Editing a nanobody against a RelE/ParE family toxin

The target was a bacterial RelE/ParE family toxin from a type II toxin-antitoxin system.

Target sequence: MRTPTFTTRARRDLAEDHAYIEAENPLAADRFALDIFNKIESIAALGLSGVSRSGYGAGLRSIAYRERVIFFRVDENELTVLRVLHGHQDISANDFKQEEN

Starting nanobody, numbered sequentially along the chain: DVQLVESGGGLVQAGGSLRLSCAASGFSFIFNEMYWGRQAPGKGREWVSGISPAGNSIAYAKSVKGRFTISRDNAKNTLYLQMNNLKPEDTALYYCARKSVLTPGRPYWGQGTQVTVSS

Predicted structure:
Amino acid sequence: MRTPTFTTRARRDLAEDHAYIEAENPLAADRFALDIFNKIESIAALGLSGVSRSGYGAGLRSIAYRERVIFFRVDENELTVLRVLHGHQDISANDFKQEEN
Amino acid sequence: DVQLVESGGGLVQAGGSLRLSCAASGFSFIFNEMYWGRQAPGKGREWVSGISPAGNSIAYAKSVKGRFTISRDNAKNTLYLQMNNLKPEDTALYYCARKSVLTPGRPYWGQGTQVTVSS
């Protein structure tokens, strides 16, 4: 089975965002997480290019969705999600420096 | 605390159908890729099918493609395998497994449910 992969920072982003929403509304947190997974899976399946963000790192791309920005890179038919950030966050190139698991 | 409980196995004639279920508890189902695997007598464990957290990415082993259908119900924390056109070579102990997308690691496997296909 082929699915998108996630960096350590991306996994943390998803987990922290879910925990934050869950504190007030567990059902809403689950629905939002599934909505984000659905979008990420569609980016991989449809080959969506998004917007180039090479200023933050070579090959980096982004797609805005539901007050989040999904940052990803595509390498030889593998999509790696680097970050899932809130749309109003200040960001820098350091936000995308990740190690593989 | 983590539990994967498979059910729906049994004895069926070749050409028949079975639907397997896997009830999950003790972890956040929506953050997990889910899989079916099987182990025939005297053989190693074989990957059968997998499904992504949102259900949009699905894959099958060549030996079952077109006959088996994987699905998940995230509201019920349940994974399914619809098996049609069963063949004697499908006889095996069928396991479900989960692999978290949030933490790296090996898949966690259930105890399995037996499927026996007779001619």
């Amino acid at each position: 089975m082929r699915t998108p992969t996630f960096t350590t920072r991306a996994r943390r982003d998803l987990a922290e965002d879910h925990a934050y929403i869950e504190a007030e509304n567990p059902l809403a947190a689950d629905r939002f997480a599934l909505d984000i997974f659905n979008k990420i899976e569609s980016i991989a399946a449809l080959g969506l290019s998004g917007v180039s963000r090479s200023g933050y790192g070579a090959g980096l791309r982004s797609i805005a969705y539901r007050e989040r920005v999904i940052f990803f890179r595509v390498d030889e038919n593998e999509l790696t999600v680097l970050r899932v950030l809130h749309g109003h966050q200040d960001i820098s190139a350091n936000d995308f420096k990740q190690e593989e698991n | 605390d983590v539990q994967l409980v498979e059910s729906g196995g049994g004895l069926v004639q070749a050409g028949g159908s079975l639907r397997l279920s896997c009830a999950a508890s003790g972890f956040s189902f929506i953050f997990n890729e889910m899989y079916w695997g099987r182990q025939a007598p005297g053989k190693g464990r074989e990957w059968v099918s997998g499904i992504s957290p949102a259900g949009n990415s699905i894959a099958y082993a060549k030996s079952v493609k077109g006959r088996f259908t994987i699905s998940r119900d995230n509201a019920k924390n349940t994974l399914y395998l619809q098996m049609n056109n069963l063949k004697p070579e499908d006889t095996a102990l069928y396991y479900c497994a989960r692999k978290s997308v949030l933490t790296p690691g090996r898949p966690y496997w259930g105890q399995g449910t037996q499927v026996t296909v007779s001619s």

Every structure and every verdict on binding here came from prediction, and none was measured.

The first mutant combined I30→Q in the nanobody's CDR1 with G50→I in CDR2, and it was a poorer predicted binder than the starting design. I30 had rested against target D30 and L34, while G50 had no steady contact. The mutant could not be placed with confidence, so a polar glutamine suiting that leucine poorly is only one possible explanation.

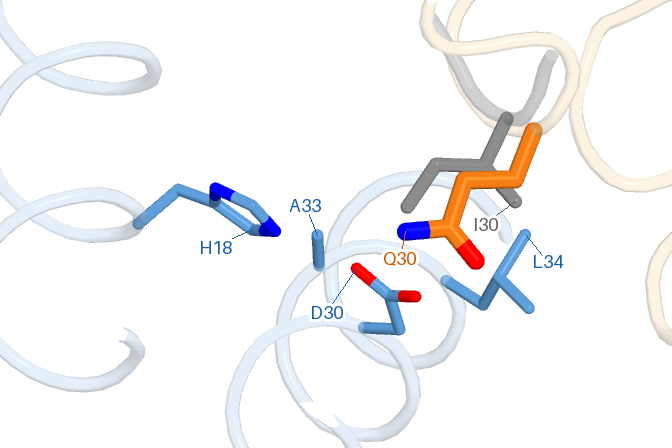
I30→Q overlaid on the earlier pose near target D30 and L34, with the old side chain gray, the new one orange and target residues blue. In every panel, a dashed line is a polar contact in that particular model; some don't hold up in repeat predictions, and the text doesn't count them.

Y35→F in CDR1 with G50→R left predicted binding about the same. Neither original residue had steadily touched the target, which may explain the tolerance, although the mutant's pose was uncertain. The starting sequence remained the working design.

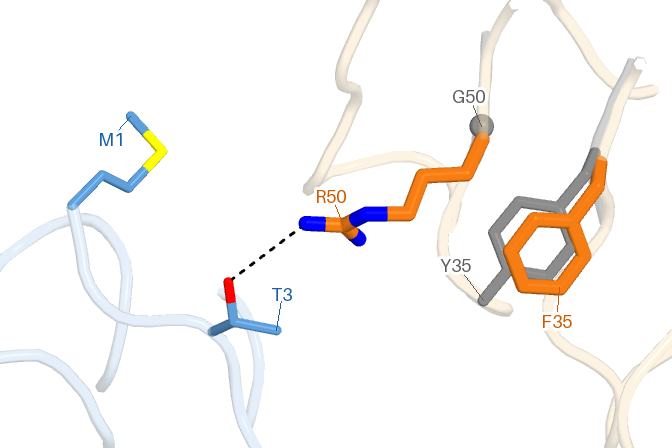
G50→R and Y35→F, shown with target M1 and T3.

For two CDR1 edits, I30→F and E33→K, the predicted effect was negative. A larger, flat ring replaced the isoleucine that had met target D30 and L34, and the charge was reversed at a position with no steady contact. No reliable pose emerged to show whether bulk or charge mattered.

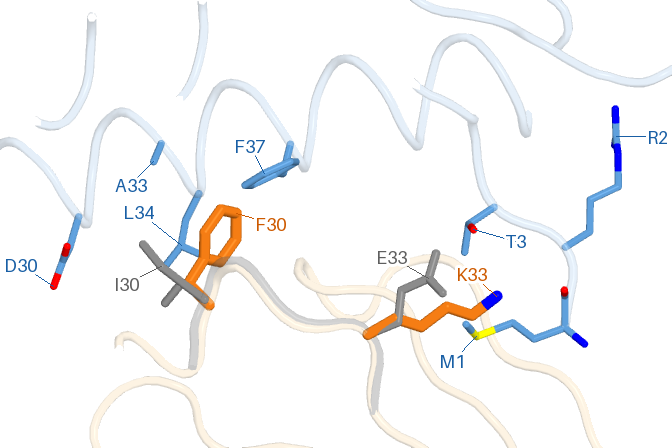
I30→F and E33→K overlaid on the earlier pose, with target residues including R2, D30, L34 and F37.

Pairing I30→V with N56→G in CDR2 made little difference to predicted binding, and neither edit was kept. The smaller valine still reached target D30 and L34. Glycine gave up the asparagine's hydrogen bond to target N38 and its packing against target E41, but retained the backbone hydrogen bond to E41. Elsewhere, binder L102 gained contact with target A15, and binder S52 stopped packing against E41. The asparagine side chain thus looked dispensable, unless other changes offset its loss.

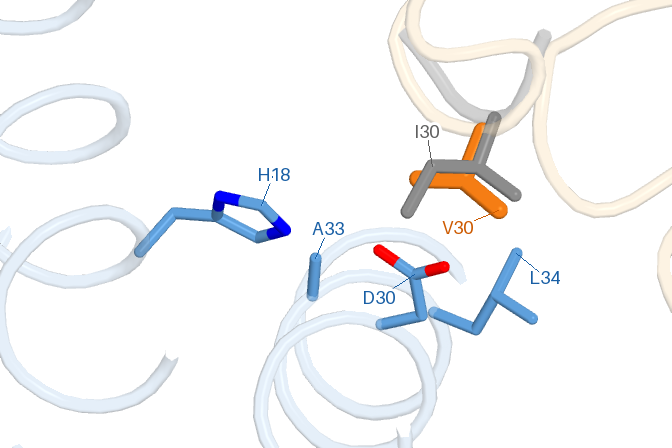
I30→V beside target H18, D30, A33 and L34.

In CDR3, V101→Y with P104→Q gave a roughly equal predicted binder, which was not carried forward. Tyrosine lay against target F6 and F37 as valine had, and added a backbone hydrogen bond to target R11. Glutamine took over the proline's contact with R11. Both positions seemed able to hold a larger residue while keeping their partners.

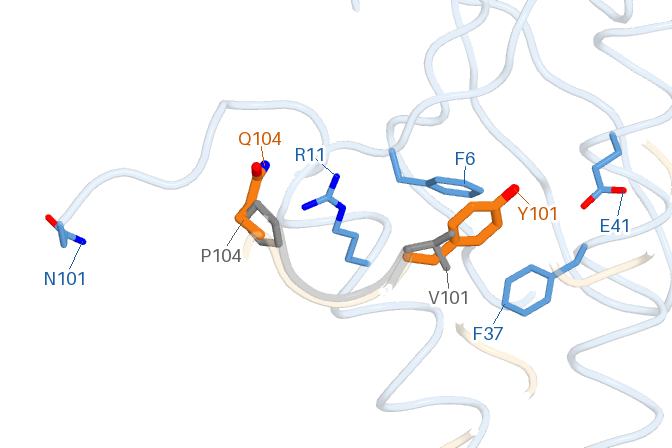
V101→Y and P104→Q with target F6, R11, F37 and E41.

The mutant carrying L102→M and T103→A, also in CDR3, was predicted to bind more weakly. L102 had leaned on target R11, which T103 only grazed. Methionine is more flexible than leucine and alanine lacks threonine's hydroxyl, but with no trustworthy pose the contacts did not explain the loss.

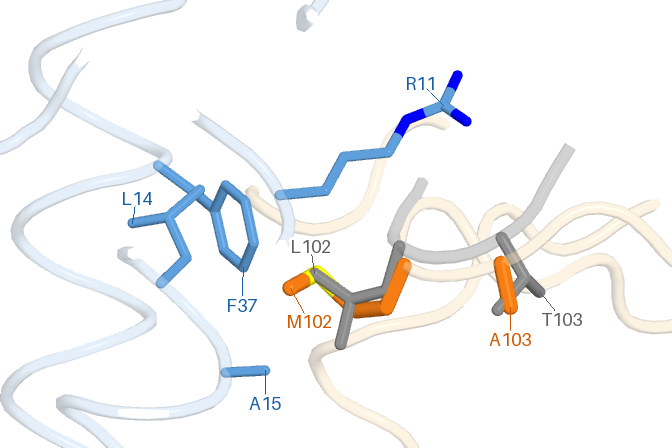
L102→M and T103→A near target R11, L14, A15 and F37.

F31→N in CDR1 and P53→W in CDR2 together made a poorer predicted binder. F31 had sat against target H18, A33 and F37, and P53 had also touched F37. The new arrangement was uncertain. Replacing the phenyl ring with a small amide may have removed useful nonpolar packing, or tryptophan may have been too large for the proline's place.

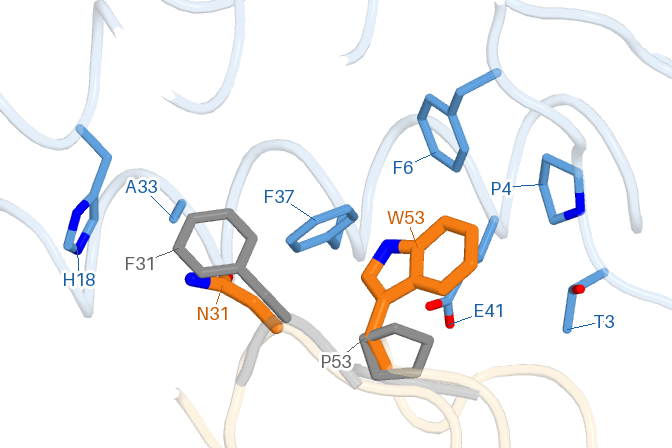
F31→N and P53→W overlaid on the earlier pose, with target residues including H18, A33, F37 and E41.

With S57→E in CDR2 and L102→Y in CDR3, the predicted effect was negative. S57 had just brushed target M1 and E41, and L102 had rested on target R11. A glutamate near E41 could have been repelled, and tyrosine could have fitted poorly beside R11, but the complex was modelled too uncertainly to tell.

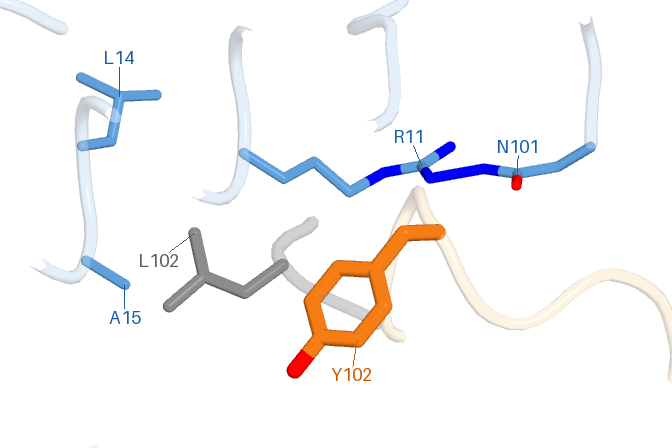
L102→Y overlaid on the earlier pose near target R11, L14 and A15.

A mutant with P53→I and N56→G was predicted to bind more tightly and became the working design. Isoleucine kept the contact with target F37 and added a backbone hydrogen bond to target E41. Proline has no backbone NH to donate, so replacing it plausibly gave the carboxylate another partner while preserving nonpolar packing. G56 again kept only its backbone bond to E41. Binder L102 picked up target A15, while packing was lost between binder F31 and target A33 and between binder S52 and E41. Since N56→G had been neutral alongside I30→V, P53→I was the likelier source of the gain, though it was never tried alone.

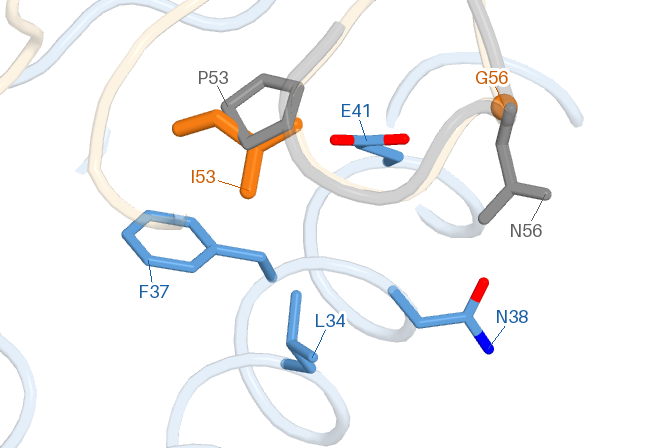
P53→I and N56→G with target L34, F37, N38 and E41.

S52→L with A54→P, both in CDR2, produced a far poorer predicted binder than the new working design. S52 had hydrogen bonded to target E41, and A54 had bonded to it through the backbone while touching target N38. Leucine has no hydroxyl and proline no backbone NH, so each edit probably deprived E41 of a donor, although there was no dependable pose to confirm it.

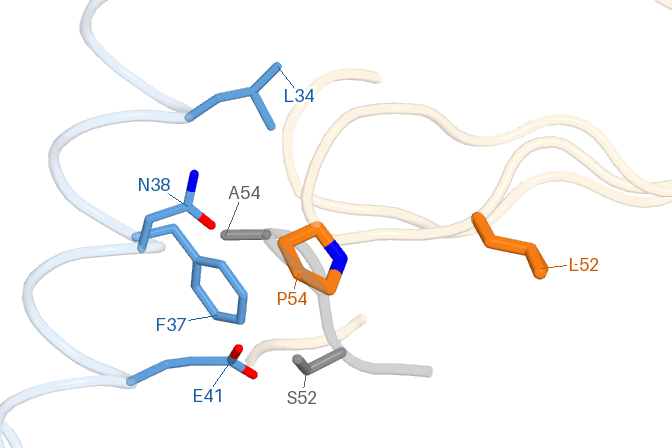
A54→P and S52→L beside target L34, F37, N38 and E41.

The combination of F31→V and I53→N was predicted to bind much more weakly. Both original side chains had lain against target F37, with F31 also reaching target H18. The mutant's placement was unresolved, but shrinking one residue and making the other polar would be expected to leave F37 less well covered.

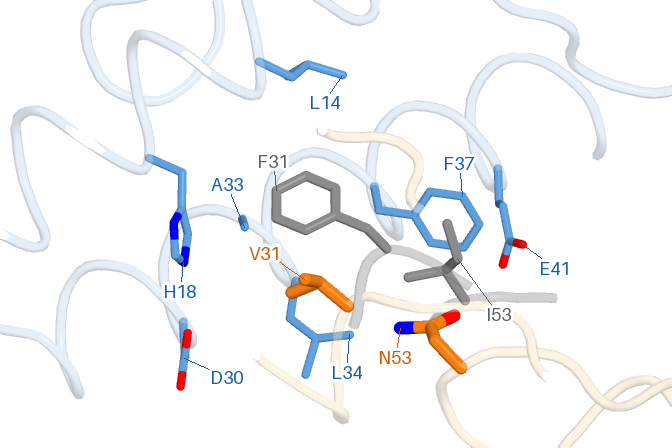
F31→V and I53→N with target residues including H18, A33, F37 and E41.

For S57→I in CDR2 with T103→E in CDR3, the predicted effect was strongly positive, and both edits entered the working design. Where serine had made only glancing contact, isoleucine packed against target M1, T3, P4 and E41. Binder S52 regained its packing against E41, and binder A59 met target M1. E103, like the threonine before it, only skimmed target R11. The contacts pointed to new nonpolar packing against the target's N-terminal segment as the main gain, although attraction between E103 and R11 could have contributed.

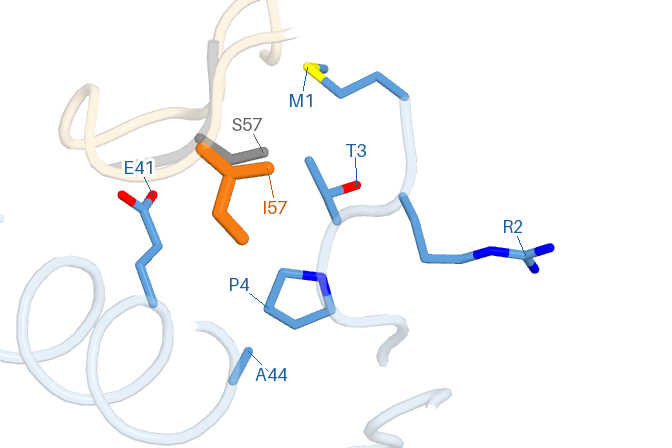
S57→I with target M1, R2, T3, P4, E41 and A44.

I53→D and A59→S, both in CDR2, gave a much poorer predicted binder. Aspartate still touched target F37, but the backbone hydrogen bond to target E41 was gone and a negative charge now sat close to that glutamate. S59 lost the alanine's contact with target M1, and binder I57 lost target T3. Charge repulsion was a likely cause, perhaps compounded by looser packing at the target's N-terminus.

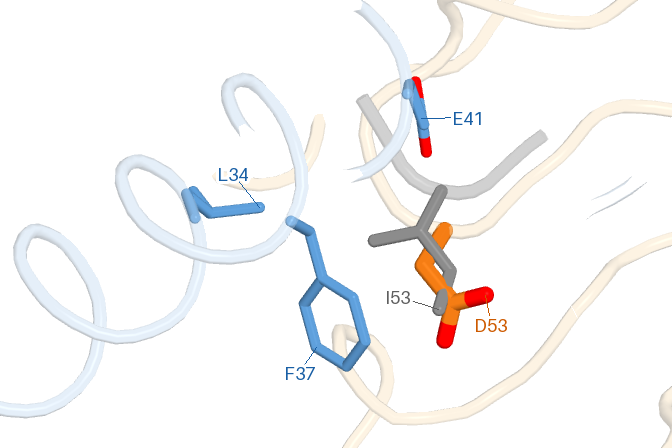
I53→D near target L34, F37 and E41.

The mutant with I30→Y and L102→Q was predicted to bind far more weakly. In the working design, I30 had met target D30 and L34, and L102 had met target A15. No pose could be assigned confidently. Both edits put polar groups where aliphatic side chains had packed, and tyrosine added bulk, so either could have been responsible.

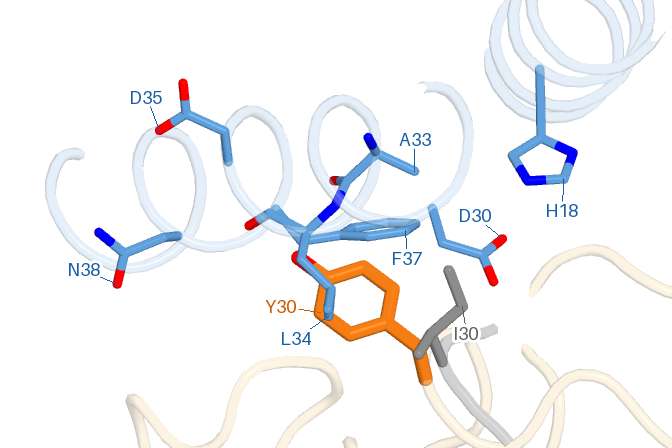
I30→Y overlaid on the earlier pose, with target residues including D30, A33, L34 and F37.

A54→N with A59→F had a strongly negative predicted effect. A54 had fitted against target F37 and N38 while its backbone bonded to target E41, and A59 had touched target M1. Larger side chains may have crowded these close approaches and displaced CDR2, but the mutant's position was too uncertain to show this.

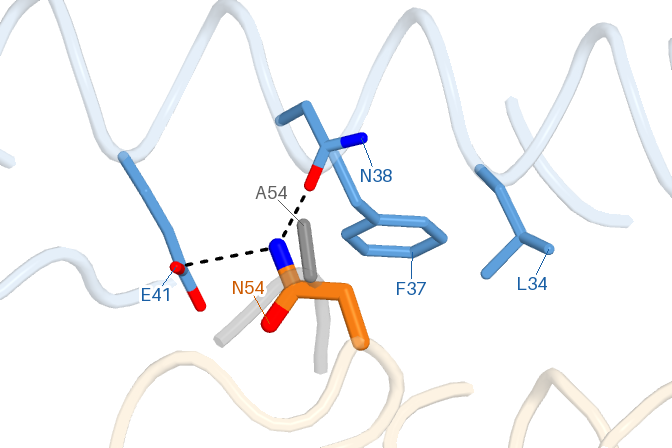
A54→N beside target L34, F37, N38 and E41.

The neighbouring edits G56→I and I57→L made a better predicted binder, which became the working design. I56 kept the backbone hydrogen bond to target E41 and added packing against target N38, E41 and S42, a stretch of helix that glycine had no side chain to cover. L57 held on to target M1, P4 and E41 while exchanging T3 for A45. The added surface at position 56 offered a reasonable explanation, since even polar residues present carbon atoms to pack against, but the leucine's share could not be separated.

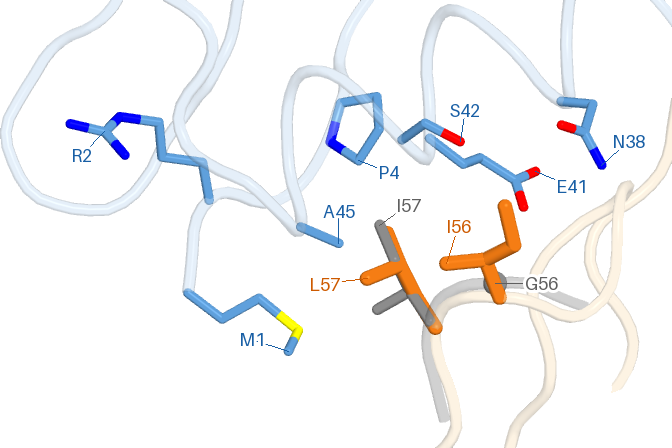
I57→L and G56→I with target residues including M1, P4, N38, E41, S42 and A45.

With L57→F and V101→E, the nanobody was predicted to bind much more weakly, and the edits were dropped. Phenylalanine kept the leucine's partners and also reached target R2, T3 and A44. However, V101 had packed against target F6 and F37 and by now had a backbone hydrogen bond to target R11, whereas E101 merely grazed R11. The pose shifted: binder A54 gained packing against target E41, but binder S52 lost it, binder G55 lost its backbone bond to E41, and binder I56 left target N38. A charge facing two phenyl rings was probably costly, though the larger F57 may also have pushed CDR2 out of place.

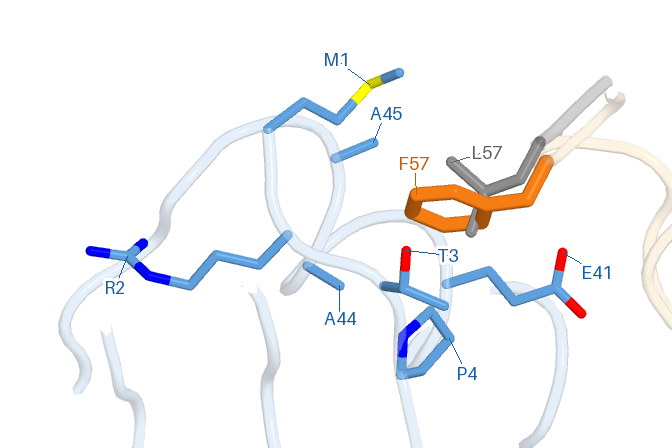
L57→F with target M1, R2, T3, P4, E41, A44 and A45.

The best design overall carried P53→I, N56→I (by way of glycine), S57→L (by way of isoleucine) and T103→E. It was a far better predicted binder than the starting nanobody, and its interface was modelled with confidence.

Final sequence: DVQLVESGGGLVQAGGSLRLSCAASGFSFIFNEMYWGRQAPGKGREWVSGISIAGILIAYAKSVKGRFTISRDNAKNTLYLQMNNLKPEDTALYYCARKSVLEPGRPYWGQGTQVTVSS

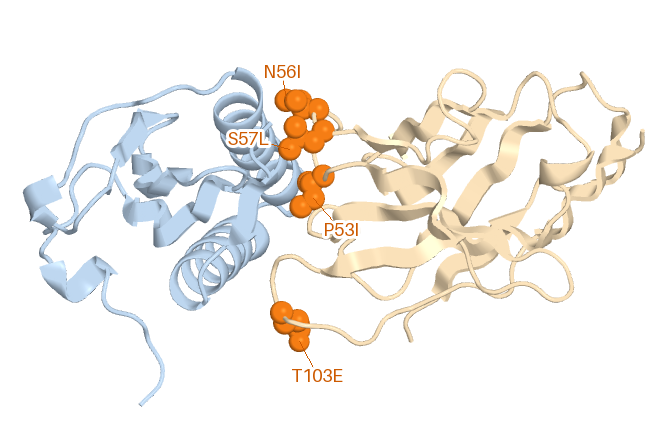
The whole final complex, with the target pale blue, the binder pale orange and side chains that differ from the start as orange spheres.

Taken together, the predictions favored a binder whose CDR2 surrounded target E41 with hydrogen bonds, from S52 and from the backbone of positions 53 to 56. Around those bonds they favored aliphatic side chains: isoleucine at 53 against target F37, isoleucine at 56 over target N38 and S42, and leucine or isoleucine at 57 against target M1 and P4. Small alanines stayed at 54 and 59. The other loops supplied mostly nonpolar packing, with isoleucine or valine at 30 against target L34, phenylalanine at 31 against target H18 and F37, valine or tyrosine at 101 against target F6 and F37, and leucine at 102 beside target A15.

Because the edits came in pairs, what to avoid at any single position remains an inference. The predictions disfavored mutants that put acidic residues near target E41 or the F6 and F37 rings, removed hydrogen bond donors at binder positions 52 and 54, or enlarged the two alanines. They also went against those that shrank binder F31, replaced binder L102, or made position 30 polar or aromatic. The best predicted binders kept E41 supplied with hydrogen bonds and extended the nonpolar packing around it.